# Mutations in a nanobody directed at a DUF3284 protein

The binder covers a largely helical surface of a DUF3284 domain-containing protein from Schleiferilactobacillus, with strand and loop residues alongside. The binder is a nanobody (VHH), numbered sequentially rather than by an antibody scheme. All structures and binding changes described here are computed predictions, not measurements.

Target sequence: MEIKETLNVPVKYLWHNILKSVLYDARKETGKPLTETQLTGLKYTKTFSNHQQATLQILTVEPEQEYAYTTTTARNAYTVRYVLTPAGDGKTTVVYTEKIDSKGGLQKANDFITSILLGWQRKRGFKKMLKQMEETYQQA

Starting binder sequence: QLQLVESGGGLVQAGGSMRLSCAASRNIFFPYMGWHRQAPGKQRELVAKIEYGITNYADSVKGRFTISRDNTKNTVYLQMNSLKVEDTAVYYCAAINLFTGGAYWGQGTQVTVSS

The predicted pose of the binder on its target:
Amino acid sequence: MEIKETLNVPVKYLWHNILKSVLYDARKETGKPLTETQLTGLKYTKTFSNHQQATLQILTVEPEQEYAYTTTTARNAYTVRYVLTPAGDGKTTVVYTEKIDSKGGLQKANDFITSILLGWQRKRGFKKMLKQMEETYQQA
Amino acid sequence: QLQLVESGGGLVQAGGSMRLSCAASRNIFFPYMGWHRQAPGKQRELVAKIEYGITNYADSVKGRFTISRDNTKNTVYLQMNSLKVEDTAVYYCAAINLFTGGAYWGQGTQVTVSS
């Protein structure tokens, strides 16, 4: 799944929101006072919405440019990537990509099909969250 | 602090109503916020969720419970109407961090429905 949006916010503002969320999660799950320079390559275990535990590994933390991570279970790997590009006039283009790699037979194929059907609703909801972020900036 | 703080629980008579609230840090974006419950001797179960703006309910609460959300306060609410004794449980707020997929849980609030 890929989502591309241009927002009326500076790249620095979007990066700050991403970084704050990433540092909060990493600090909470590891118990360590991590800083931005310590994030690339960091691995930690976390619990997701279905009470499943997974290993998160941060792949890329390039300030104001790119954030990527992967989450891995015995059956699935999720790779998420955010690419930020200044778009002129205080705007930023965000490219979000999500790749799911599932191991298993026909049961995993059916779960994948269900994910595709929900993907459109997730895509709409994700765009709405980006617009909320834009609105928060404009009120400041 | 990115702790989820539940409020609004307590004792209520069967047929009554109660509203739960759960507040989170305004600086973190949550595509998922929801309510789970655990009755004595039971497993924790989903009650209601908002995921990317889409609401879902457990069958046992459809038509009686309403989940809503105030994005400006990063707060989710559960309006519980026509309460039954079997709704007695500890109710937990849950949220998922947009940028990491991390799940967060509150400490829970007790709801007790008396006959």
């Amino acid at each position: 799944m890929e989502i591309k949006e241009t927002l009326n916010v500076p790249v620095k503002y979007l990066w700050h929101n991403i970084l704050k969320s990433v540092l909060y999660d990493a600090r909470k799950e590891t118990g360590k006072p991590l800083t931005e320079t310590q994030l690339t390559g960091l691995k930690y275990t976390k619990t997701f919405s279905n009470h499943q535990q997974a290993t998160l590994q941060i792949l890329t933390v390039e300030p104001e440019q790119e954030y990527a991570y992967t989450t891995t279970t015995a059956r699935n790997a999720y790779t998420v990537r955010y690419v930020l590009t200044p778009a002129g006039d205080g705007k930023t283009t965000v490219v979000y990509t999500e790749k799911i790699d599932s191991k298993g037979g026909l049961q995993k194929a059916n779960d994948f099909i269900t994910s595709i059907l929900l993907g459109w609703q997730r895509k709409r909801g994700f765009k709405k969250m980006l617009k909320q972020m834009e609105e928060t900036y404009q009120q400041a | 602090q990115l702790q989820l703080v539940e409020s609004g629980g307590g004792l209520v008579q069967a047929g009554g109503s109660m509203r739960l609230s759960c507040a989170a840090s305004r600086n973190i974006f949550f595509p998922y916020m929801g309510w789970h419950r655990q009755a004595p001797g039971k497993q924790r179960e989903l009650v209601a969720k908002i995921e990317y703006g889409i609401t879902n309910y457990a069958d046992s609460v459809k038509g009686r419970f309403t989940i809503s959300r105030d994005n400006t306060k990063n707060t989710v609410y559960l309006q519980m109407n026509s309460l039954k004794v079997e709704d007695t449980a500890v109710y937990y707020c849950a949220a998922i961090n947009l940028f990491t997929g991390g799940a967060y849980w509150g400490q829970g609030t007790q709801v007790t429905v008396s006959s």

Each step applies one mutation to the parent sequence, meaning the best binder so far.

## Thr100→Lys

Binder Thr100, in CDR3, lies against target Val22 and Asp25 and hydrogen-bonds to Asp25 and Lys46. Lysine is strongly disfavored by the calculation, and threonine stays. The variant cannot be placed reliably on the target. A long cationic side chain may fit poorly in this small site beside target Lys46, despite the nearby aspartate.

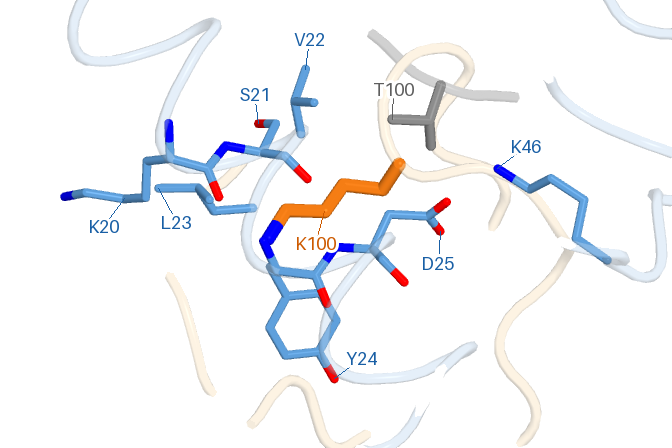
Thr100→Lys, overlaid on the earlier design's pose, with the old side chain gray, the new one orange, and target residues including Val22, Asp25 and Lys46 blue. The close-ups each come from a single predicted structure, whose polar contacts are dashed; the text counts only contacts that most of the models share.

## Asn97→Gly

Asn97 in CDR3 hydrogen-bonds to the backbone of target Ser21. With glycine, predicted affinity decreases, so the mutation is dropped. No dependable binding geometry emerges. Removing the side chain may both cost a polar contact and loosen the loop.

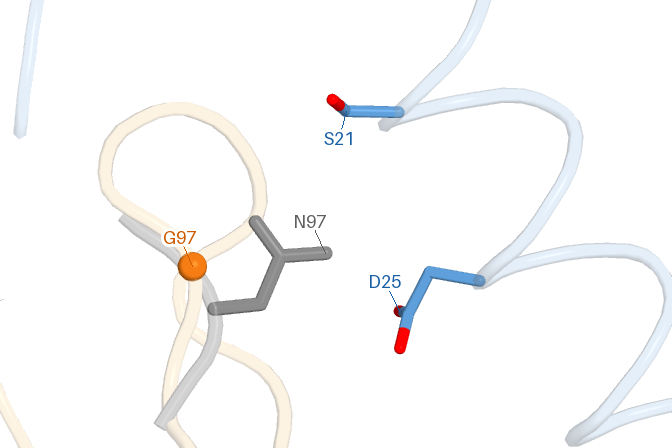
Asn97→Gly with target Ser21 and Asp25.

## Phe30→Val

Phe30 in CDR1 only grazes target Met129. Valine ranks worse and is not kept. The variant's position on the target is uncertain, and so marginal a contact does not explain the loss. The ring may instead support the shape of the binder's own loops.

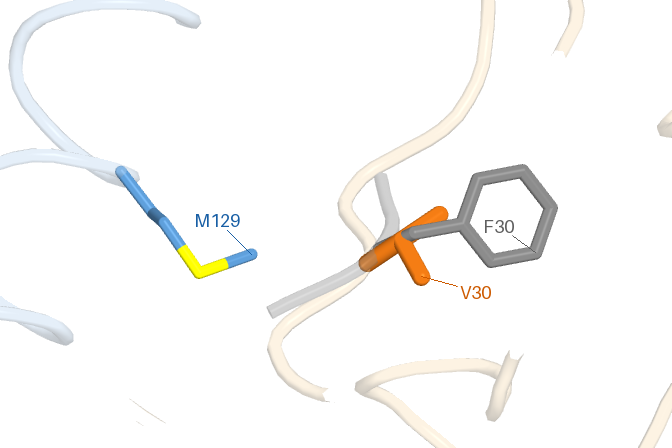
Phe30→Val with target Met129.

## Gly102→Ser

Gly102 in CDR3 makes faint contact with target Asp25, Lys46 and Phe48. Serine comes out ahead in the prediction and enters the parent sequence. It hydrogen-bonds to Asp25 and rests against Lys46. A small hydroxyl side chain probably suits this charged patch because it reaches the carboxylate with little added bulk.

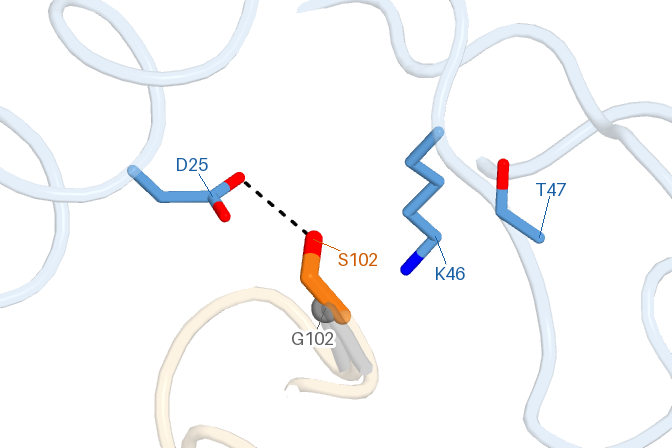
Gly102→Ser with target Asp25, Lys46 and Thr47.

## Ile28→Phe

Ile28 in CDR1 sits against the target helix at Ser21. Phenylalanine is predicted to stabilize the complex and is carried forward. Its ring covers target Lys20 as well as Ser21. Binder Asn27 gains a backbone hydrogen bond to Lys20, and binder Glu51 and Ile54 meet target Leu117. Broader coverage seems to outweigh losses in CDR3, including hydrogen bonds from Asn97 to target Ser21 and from Thr100 to target Asp25.

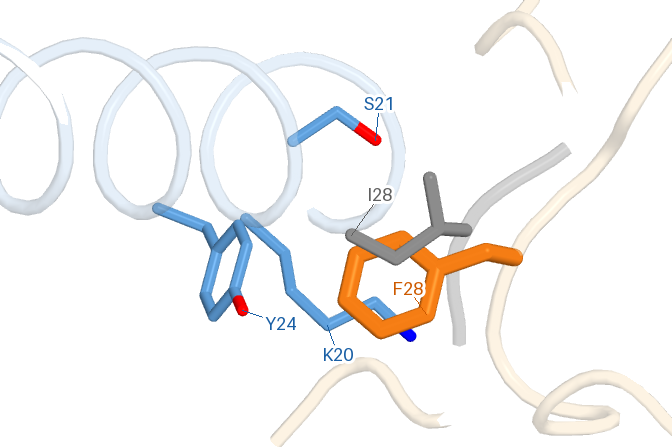
Ile28→Phe with target Lys20, Ser21 and Tyr24.

## Tyr104→Val

Tyr104 in CDR3 lies against target Tyr24 and Lys28 and hydrogen-bonds to Asp25. The calculation disfavors valine, so tyrosine remains. Valine scarcely reaches Tyr24 and Lys28 and cannot supply the hydrogen bond. A new contact between binder Asn71 and target Gln132 apparently does not make up for the missing ring and hydroxyl.

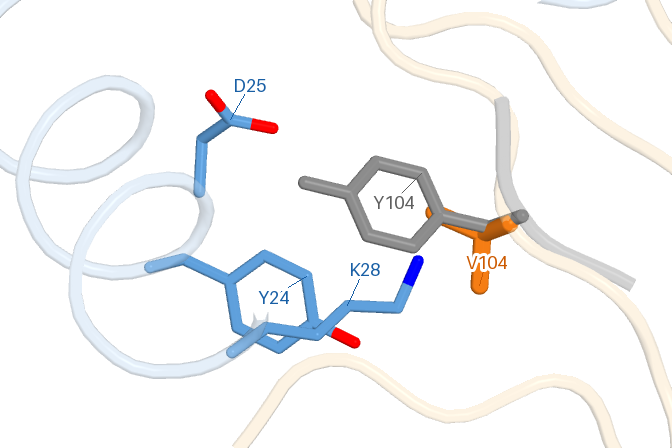
Tyr104→Val with target Tyr24, Asp25 and Lys28.

## Gly101→Leu

Gly101 in CDR3 lightly brushes target Lys46, Phe48, Tyr69 and Phe112. Predicted affinity is essentially unchanged with leucine, which is not adopted. Its contacts remain faint, though they now include target Ile116 and Leu117. Binder Glu51 gains a salt bridge to target Arg122 but loses its contacts with Ser115 and Leu117, so gains and losses may cancel.

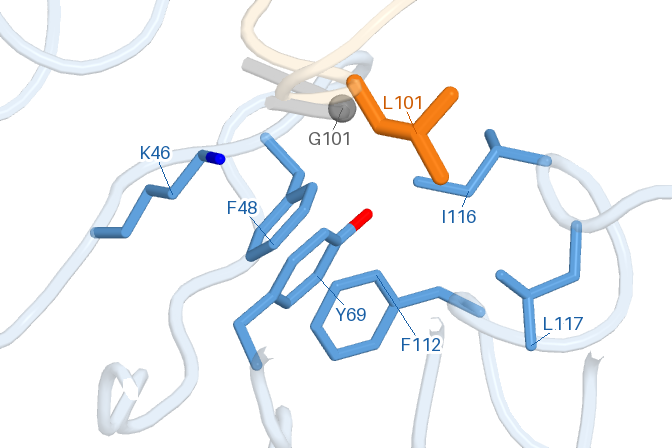
Gly101→Leu with target Lys46, Phe48, Tyr69, Phe112, Ile116 and Leu117.

## Ser102→His

In the parent sequence, Ser102 now hydrogen-bonds to target Asp25 and Lys46. Histidine comes out behind in the prediction, and serine is retained. The imidazole touches more of the target and hydrogen-bonds to Glu29 and the Thr47 backbone, but gives up serine's bonds. Taken with the glycine comparison, this suggests that a well-placed hydroxyl matters more here than contact area.

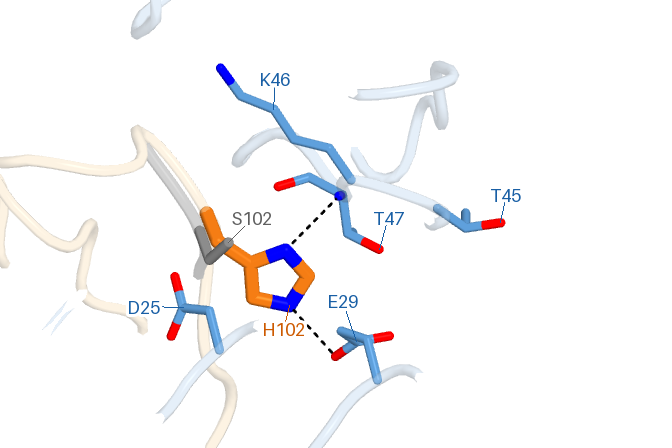
Ser102→His with target Asp25, Glu29, Lys46 and Thr47.

## Ile54→Leu

Ile54 in CDR2 touches Leu117 in a target loop. Leucine ranks about level, leaving the parent sequence as it is. It keeps that contact and adds target Gln121. The two similarly sized hydrophobic side chains appear interchangeable here.

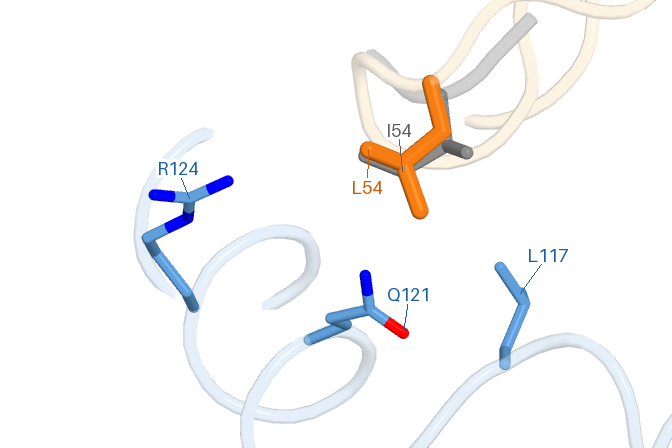
Ile54→Leu with target Leu117, Gln121 and Arg124.

## Thr100→Leu

At this step, binder Thr100 contacts target Ser21, Val22 and Asp25, with a backbone hydrogen bond to Lys46. Leucine is predicted to destabilize the complex and is discarded. It reaches target Leu56 but loses Ser21 and the Lys46 bond. As with lysine, the likely difficulty is a longer side chain in a site suited to a compact polar one.

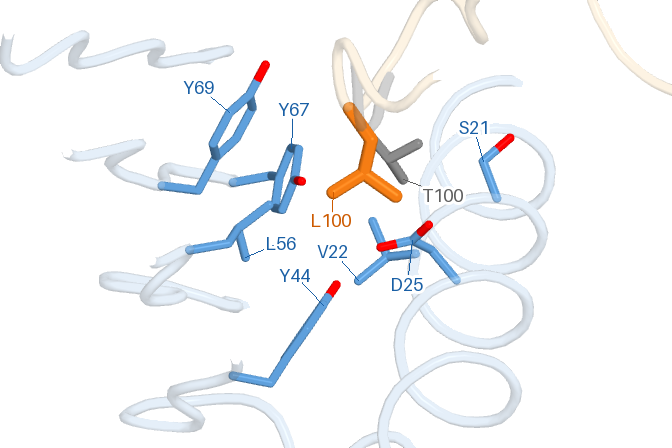
Thr100→Leu with target Ser21, Val22, Asp25 and Leu56.

## Phe29→Ile

Phe29 in CDR1 rests on target Asn17, Met129 and Met133. The calculation hardly separates isoleucine from phenylalanine, which stays. Isoleucine loses Asn17 but keeps both methionines, while other contacts shift around the interface. Hydrophobic contact may be sufficient here without a ring.

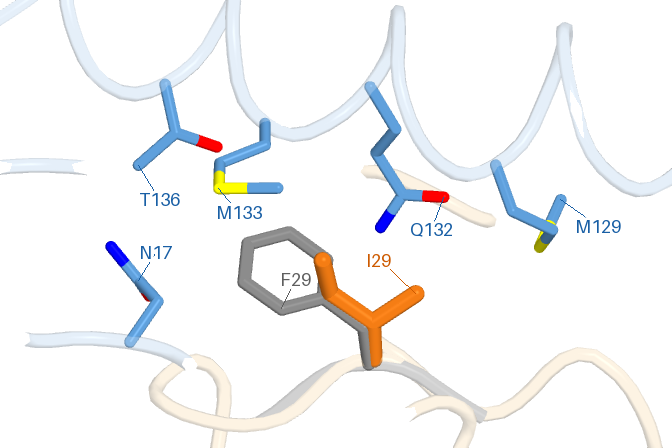
Phe29→Ile with target Asn17, Met129 and Met133.

## Tyr52→Ile

Tyr52 in CDR2 lies across target Leu117, Gly125 and Phe126. Predicted affinity decreases sharply with isoleucine, and the mutation is rejected. Isoleucine keeps Gly125 but trades Leu117 and Phe126 for Lys128 and Met129, while binder Glu51 loses target Ser115 and Leu117. A flat ring probably fits over the helix at the glycine and links it to the adjacent loop in a way that a branched chain cannot.

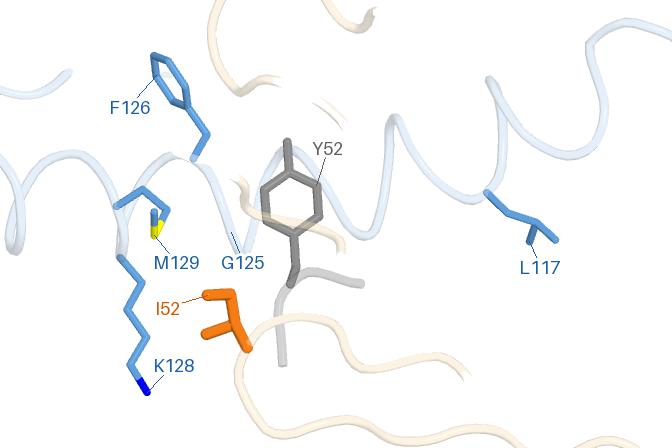
Tyr52→Ile with target Leu117, Gly125, Phe126, Lys128 and Met129.

## Pro31→Ser

Pro31 in CDR1 sits against target Met129. Serine is favored by the calculation and joins the parent sequence. It only skims Met129, so its own contacts do not explain the gain. Binder Phe29 shifts from target Met129 to Thr136, and binder Thr100 regains its hydrogen bond to target Asp25, although some packing elsewhere is lost. Releasing the proline constraint may let the loops settle differently.

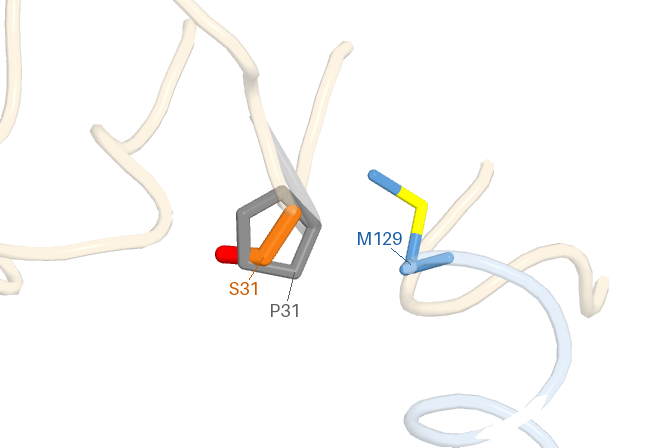
Pro31→Ser with target Met129.

## Leu98→Val

Leu98 in CDR3 contacts target Phe126 and Met129. Valine comes out roughly even in the prediction and is not carried forward. It keeps Phe126, loses Met129 and forms a backbone hydrogen bond to target Tyr82, while binder Phe99 forms one to target Tyr67. These bonds may offset the reduced hydrophobic contact.

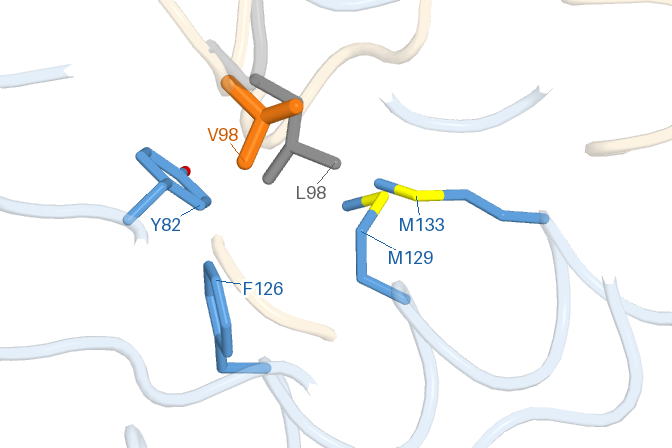
Leu98→Val with target Tyr82, Phe126, Met129 and Met133.

## Ala94→Leu

Ala94, at the base of CDR3, has no persistent contact with the target. Leucine ranks about the same, so alanine is kept. The larger side chain reaches target Ser49, but binder Glu51 and Tyr52 lose target Leu117, which may cancel any benefit.

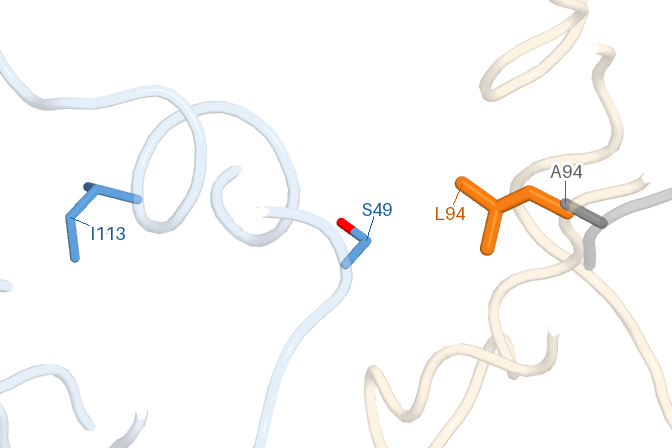
Ala94→Leu with target Ser49 and Ile113.

## Ile28→Phe + Pro31→Ser + Gly102→Ser

The best design combines these three mutations. It ranks far better than the starting binder, and its interface is predicted with confidence.

Final binder sequence: QLQLVESGGGLVQAGGSMRLSCAASRNFFFSYMGWHRQAPGKQRELVAKIEYGITNYADSVKGRFTISRDNTKNTVYLQMNSLKVEDTAVYYCAAINLFTGSAYWGQGTQVTVSS

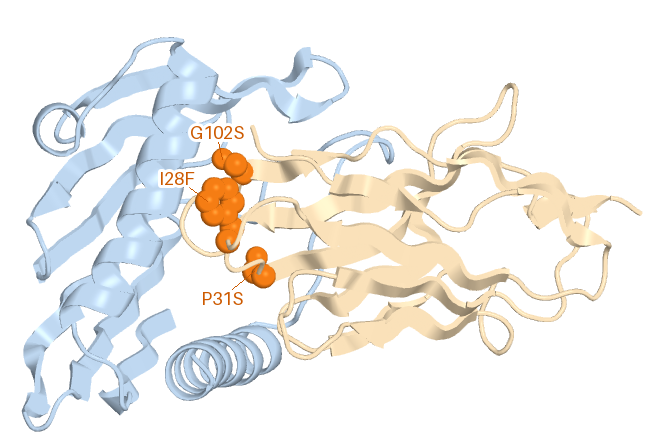
The whole final complex, with the target pale blue, the binder pale orange and the side chains that differ from the start as orange spheres.

## What the target wants from a binder

The predictions favor compact hydroxyl side chains at binder positions 100 and 102 and tyrosine at 104, all hydrogen-bonding to target Asp25. Along the same target helix, they favor an aromatic ring at binder position 28, against Lys20 and Tyr24, and asparagine at 97, beside Ser21.

On the more hydrophobic side, the calculation prefers binder Tyr52 across target Leu117, Gly125 and Phe126, and serine over proline at binder position 31. Binder positions 29, 54 and 98 each tolerate the alternative hydrophobic residue tried. Binder Phe99 sits among target Asn17, Ile18, Ser21, Tyr82 and Met133, but its importance is untested.

The changes to avoid, according to the predictions, are longer side chains at binder positions 100 and 102, glycine at 97, and branched aliphatic residues in place of the rings at 30, 52 and 104. Extra bulk at 94 or 101 brings no predicted gain in affinity, so touching more of this target is not enough by itself.